# Nanobody substitutions against a RelE/ParE family toxin

The target is a bacterial type II toxin-antitoxin system toxin of the RelE/ParE family.

Target sequence: MNYTIEYYSEEVRLEVDQLPMGMRVRYQHLVERMEIYGSNLGEPHTSPFGDGLFELRIKGSDGIARVFYCTLTGKRIVMLHSFIKKTQKTPSAERKKAETRMKEVKHGW

Starting nanobody, numbered sequentially along the chain: QLQLVESGGGLVQAGGSMRLSCAASRNVSKYQLGWHRQAPGKQRELVAKIVGGVPFYADSVKGRFTISRDNTKNTVYLQMNSLKVEDTAVYYCAAYDFETEEDYWGQGTQVTVSS

Computed backbone of the complex, before any changes:
Amino acid sequence: MNYTIEYYSEEVRLEVDQLPMGMRVRYQHLVERMEIYGSNLGEPHTSPFGDGLFELRIKGSDGIARVFYCTLTGKRIVMLHSFIKKTQKTPSAERKKAETRMKEVKHGW
Amino acid sequence: QLQLVESGGGLVQAGGSMRLSCAASRNVSKYQLGWHRQAPGKQRELVAKIVGGVPFYADSVKGRFTISRDNTKNTVYLQMNSLKVEDTAVYYCAAYDFETEEDYWGQGTQVTVSS
């Protein structure tokens, strides 16, 4: 049984759909691998951030697209937040947004 | 305060389908939304919840029930298929604010599944 890719919101899905074409093609290839092999494809494609938060990195001509994601039980991968920066450093605000969304989807009610 | 109103309940034959709706009095995009149910003589139990667009289900309803939300209509839905007599209960719409840890509940709607 393959892993499933889910999106925290339609806005997150649209953000990745609107990546420049080269990044979008690479994103799709990486997602297809994640569906088969799971959430950790290894460097340079994925990095763990602790507490179950991961970052998918897609390199392009004008920067790196970054997609934060987490895993849930049942082979579910949830894309939490995406952004493009020309710098290599992830701003703390972007990380915090992803961390908040991760806590929401993992918190029991 | 946020108010929730359920509709769509009633009587249905086993094997049938029913769709519940829950209208919220204001924007619900920040809330976790869900459905709970309480059968006679039993404790209230979570049936399904949706966090953003990510659904979660009780084991007893997986594959039969689907939760969805329409934030533009401030509405959450529960599509119930392949209904069983054991699904008979009062179904409650619920909203949970993760930041304040407050929950809000509807009045409930009766679902009765006859054999």

All structures and binding effects here are model predictions, and experiments might show otherwise.

## A94L

As long as A94L is included, the binder is predicted to underperform the starting design. The CDR3 alanine rests against target W109, whereas leucine makes no lasting contact, although binder Q32 gains packing against target E104. The branched side chain may fit poorly beside the tryptophan. The starting design remains the current lead.

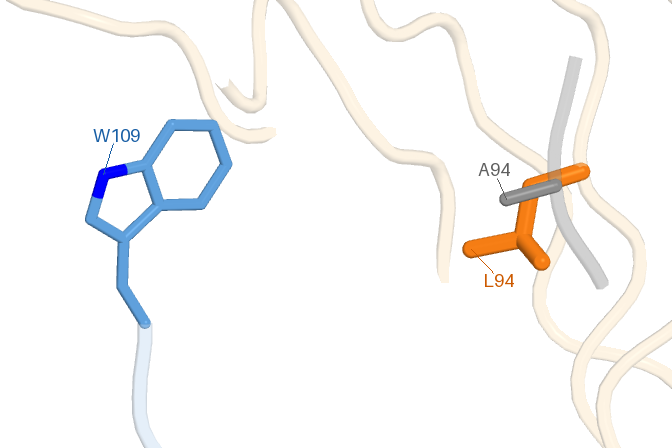
A94L beside target W109, with the old side chain in gray, the new one in orange and the target in blue. Only one of the repeated predictions is pictured each time, with dashes for its possible hydrogen bonds; the description keeps to bonds found in a majority of the models.

## E101K

The predicted effect of E101K on affinity is beneficial. Neither glutamate nor lysine at this CDR3 position holds a contact with the target, so direct interactions do not explain the gain. Reversing the charge could alter longer-range electrostatics or the loop's conformation. E101K is carried forward.

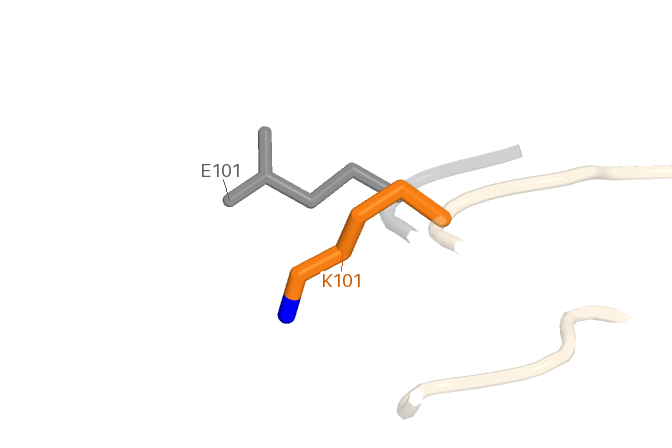
E101K, with no target residue near enough to draw.

## G52L

Following G52L, the binder is expected to bind far more weakly than the current lead. The CDR2 glycine only grazes target Y8, and the leucine variant cannot be placed reliably on the target. The loop probably needs either glycine's small size or its backbone freedom, and G52 stays.

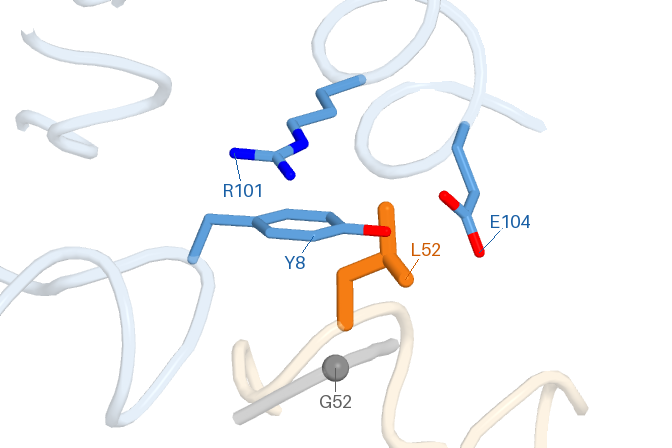
G52L overlaid on the earlier design's pose, with target Y8, R101 and E104.

## Y96F

With Y96F, the modelled complex seems just as tightly bound. In CDR3, the tyrosine lies against target H107, while phenylalanine lies against target W109. The hydroxyl appears dispensable, but removing it brings no advantage, so the current lead keeps Y96.

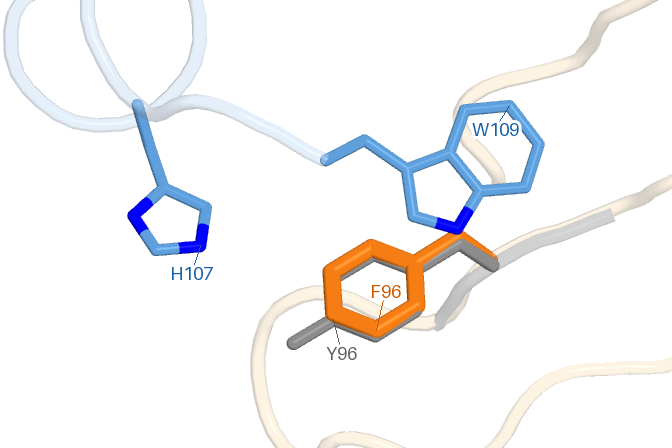
Y96F with target H107 and W109.

## K49H

As long as it carries K49H, the binder is predicted to fall far behind the current lead. K49 in CDR2 hydrogen-bonds to the backbone of target H107 and leans on target W109. The histidine variant has no dependable binding orientation, perhaps because a short, rigid ring cannot reproduce lysine's reach and charged tip.

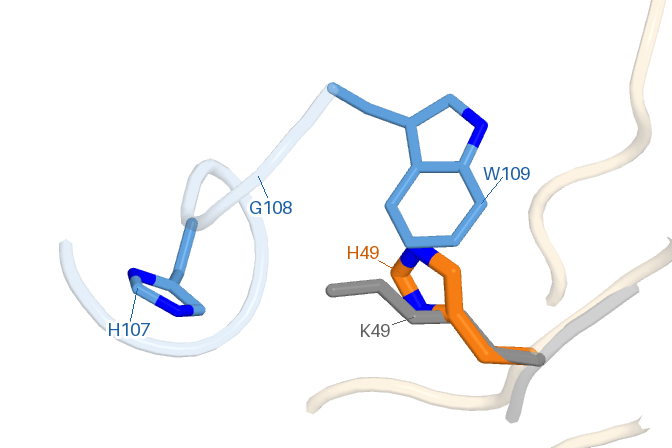
K49H superimposed on the earlier design's pose, with target H107, G108 and W109.

## Y57F

No effect on affinity is expected from Y57F. This CDR2 residue makes no persistent target contact with or without its hydroxyl, which fits the neutral result. The substitution is not kept.

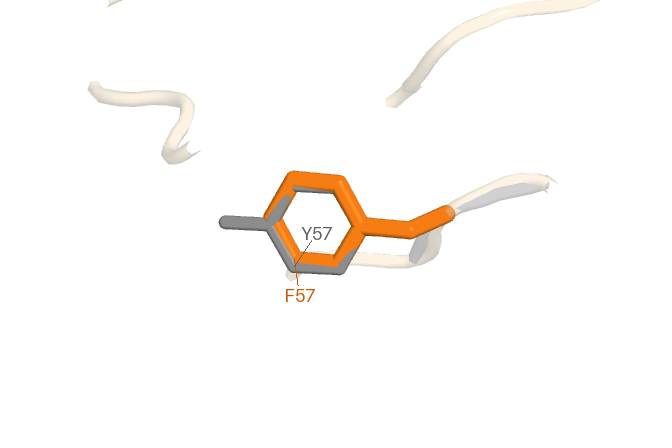
Y57F, with no target residue within drawing range.

## F56Y

Following F56Y, predicted binding is much weaker. F56 in CDR2 sits against the hydrophobic target residues L72 and V105. Tyrosine keeps the first contact but trades packing on V105 for a hydrogen bond to its backbone. Meanwhile, binder L46 loses target W109, and binder K49 loses its bond to the target H107 backbone. Accommodating the hydroxyl seems to cost more than the new bond returns, so F56 stays.

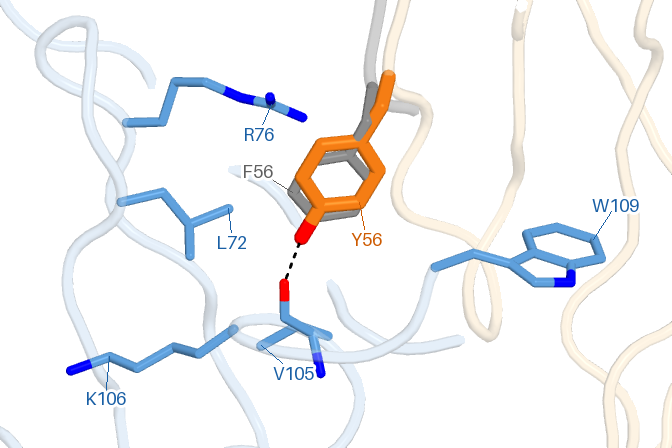
F56Y among target L72, R76, V105, K106 and W109.

## G53L

With G53L, the computed complex seems more tightly bound. The CDR2 glycine forms a backbone-to-backbone hydrogen bond with target Y8. Leucine preserves that bond and adds packing against target S9, which plausibly accounts for the improvement. G53L joins E101K in the current lead.

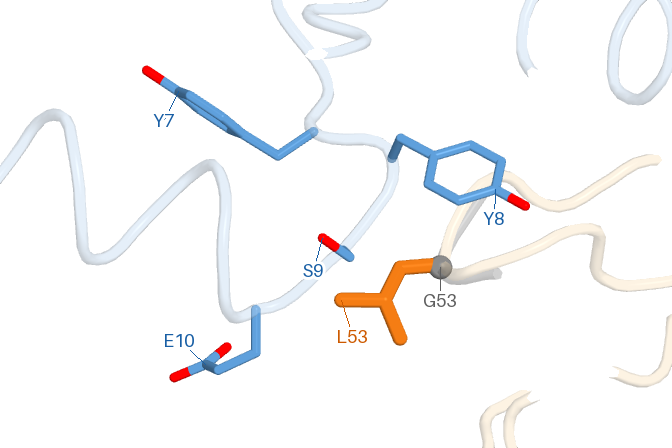
G53L alongside target Y7, Y8, S9 and E10.

## F98V

As long as F98V is present, the binder is expected to track the current lead closely. The CDR3 phenylalanine covers target K103, E104 and H107, while valine merely brushes E104. Binder F56 also picks up target G108. The ring's contacts may contribute little, or the new contact may offset their loss. The current lead is unchanged.

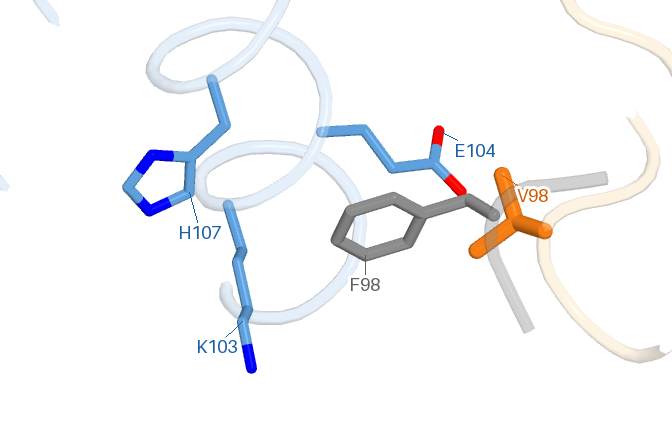
F98V with target K103, E104 and H107.

## A94F

A94F has no predicted effect on affinity. In this background, neither alanine nor phenylalanine at the CDR3 site touches the target consistently. Tolerance of a large ring suggests that size alone does not explain the earlier leucine result, though the backgrounds differ. Alanine is retained.

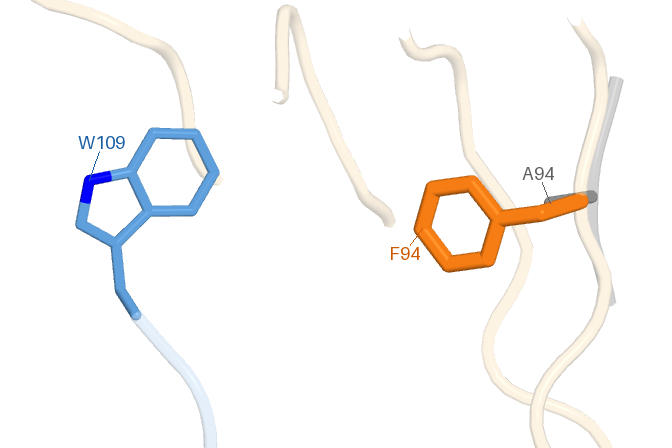
A94F near target W109.

## V54Y

Following V54Y, the binder is predicted to hold the target far more weakly. V54 in CDR2 nestles between target V78, on a strand, and target V105, on a helix. The tyrosine variant yields no trustworthy bound arrangement, suggesting that this hydrophobic spot cannot accommodate a long ring with a polar tip. V54 stays.

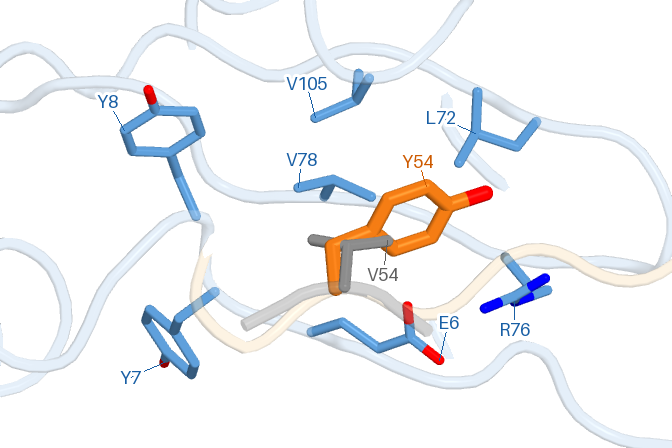
V54Y with surrounding target residues, including Y8, L72, V78 and V105.

## L33Y

With L33Y, the modelled complex appears as tightly bound as before. Neither side chain at this CDR1 position engages the target steadily. Binder F56 gains a contact with target G108 without evident benefit, and the substitution is left out.

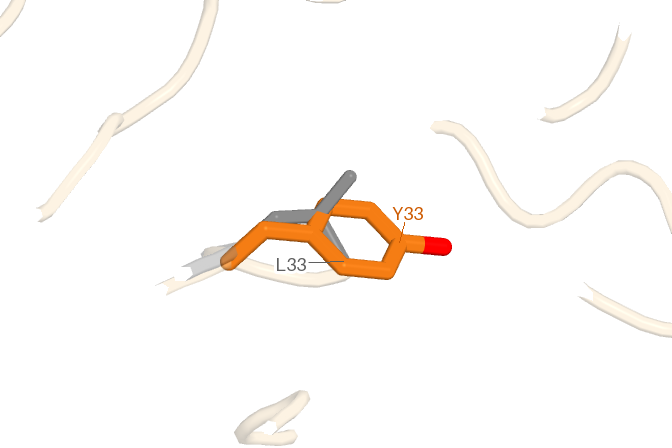
L33Y, with no target residue close enough to show.

## V51Y

As long as V51Y is included, the binder is expected to trail the current lead. The CDR2 valine contacts target E104 and V105. Tyrosine gives up V105, instead packing against and hydrogen-bonding to target Y8 and E104. Binder Q32 and H36 gain target W109, binder L53 gains target Y7, and binder F98 loses target K103.

A richer set of contacts thus fails to displace the current lead. The hydrophobic fit against target V105 may be worth more than hydrogen bonds that must compete with water.

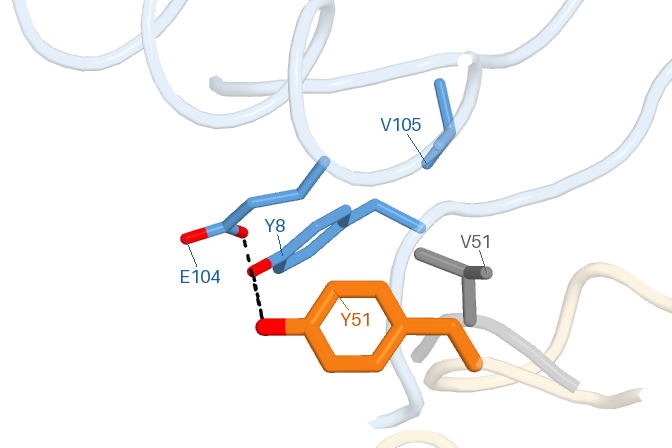
V51Y with target Y8, E104 and V105.

## K49T

The computed effect of K49T on affinity is detrimental. In this comparison, the CDR2 lysine shows only packing against target W109, which threonine also provides. Binder Y96 gains target H107, while binder F98 loses target K103. These changes do not clearly explain the decline, although lysine's length or charge may matter. K49 stays.

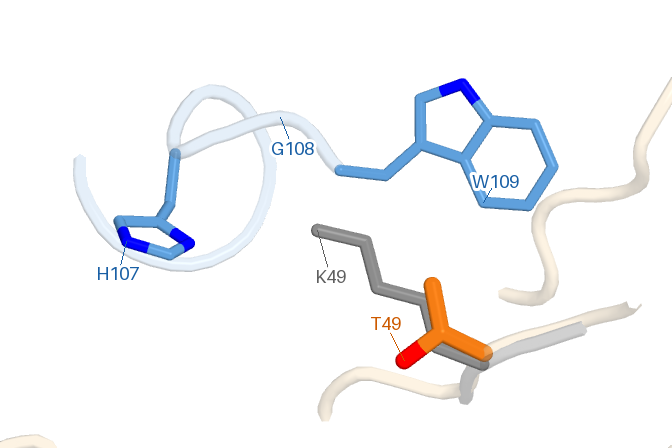
K49T beside target H107, G108 and W109.

## Q32M

Following Q32M, the binder is predicted to bind more strongly. The CDR1 glutamine makes only glancing contact with target E104, whereas methionine settles against target H107 and W109. A flexible, nonpolar chain probably suits these rings better than an amide does.

Nearby, binder H36 gains packing on target W109, binder D103 hydrogen-bonds to the same tryptophan, and binder Y96 meets target H107. Binder L46 and F98 lose target W109 and K103, respectively. Q32M is carried forward with G53L and E101K.

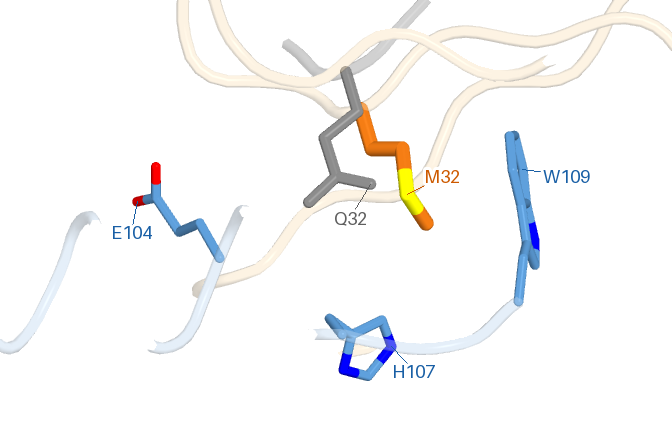
Q32M with target E104, H107 and W109.

## Y96H

With Y96H, the predicted complex seems neither tighter nor looser. The CDR3 tyrosine now touches both target H107 and W109, and histidine retains only W109. As with phenylalanine, a ring against the tryptophan appears sufficient. The current lead keeps tyrosine.

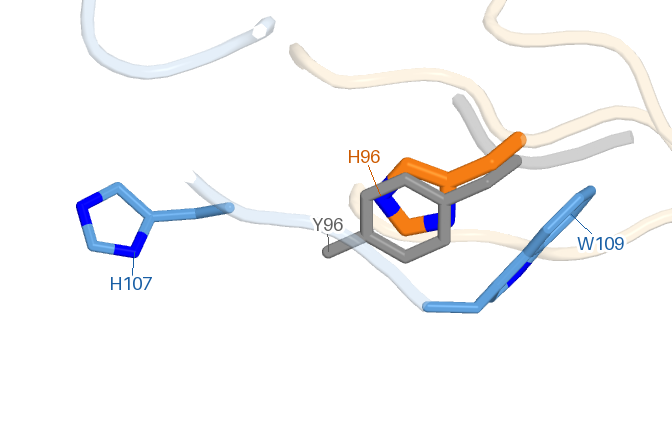
Y96H next to target H107 and W109.

## P55Q

As long as it carries P55Q, the binder is expected to stay about level with the current lead. Both residues at this CDR2 position hydrogen-bond to target R76 through their backbone, which may explain why the side chain matters little. Proline is retained.

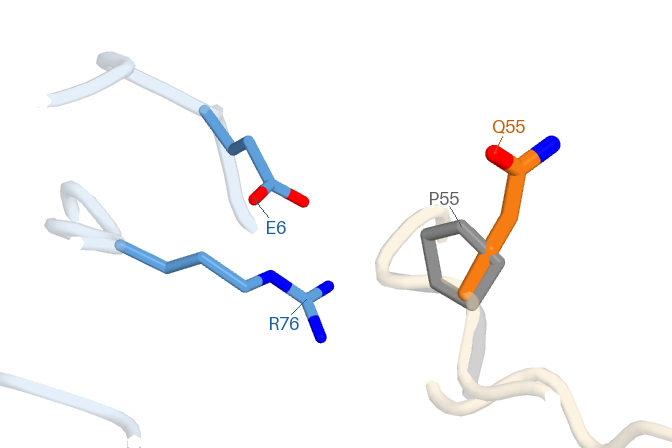
P55Q with target E6 and R76.

## K49L

The predicted effect of K49L on affinity is strongly detrimental. Leucine at this CDR2 site still touches target W109 but cannot make lysine's hydrogen bond to the target H107 backbone. The binder shifts on the target, and its M32, H36 and A94 all lose contact with the tryptophan. Hydrophobic packing alone appears unable to replace lysine, so the substitution is dropped.

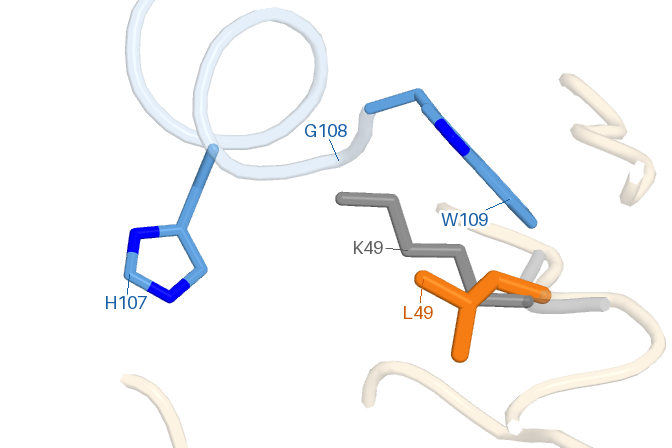
K49L beside target H107, G108 and W109.

## Q32M, G53L and E101K together

The best design overall carries these three substitutions. It is predicted to bind far better than the starting design, and its interface is modelled with confidence.

Final sequence: QLQLVESGGGLVQAGGSMRLSCAASRNVSKYMLGWHRQAPGKQRELVAKIVGLVPFYADSVKGRFTISRDNTKNTVYLQMNSLKVEDTAVYYCAAYDFETKEDYWGQGTQVTVSS

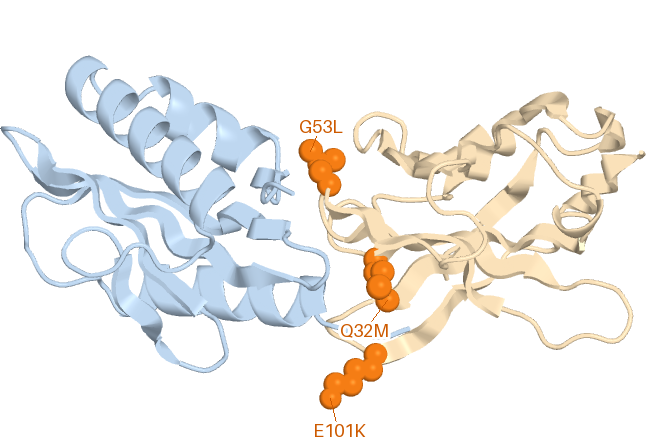
The whole final complex, with the target in pale blue, the binder in pale orange and the side chains from Q32M, G53L and E101K as orange spheres.

## What this target wants from a binder

The predictions favor a closely fitted CDR2. Binder V51, V54 and F56 converge on target V105, with V54 also reaching target V78 and F56 reaching target L72. Compact valines and a plain phenyl ring suit this patch, while tyrosine is unfavorable at all three positions, even where it adds hydrogen bonds. Binder positions 53 and 55 supply backbone hydrogen bonds to target Y8 and R76. Leucine helps at 53, but glycine is strongly preferred to it at 52.

At the target's C-terminal H107 and W109, the predictions favor methionine at binder position 32 and lysine at 49, with binder H36, A94, Y96 and D103 completing the surroundings of the tryptophan. Histidine, threonine and leucine are all best avoided at 49, as is leucine at 94. Each ring tried at 96 is tolerated.

Away from the direct contacts, lysine is favored over glutamate at binder position 101, for reasons the structures leave open. The substitutions tried at binder positions 33, 55, 57 and 98 change predicted binding little, so these sites appear to offer room for variation.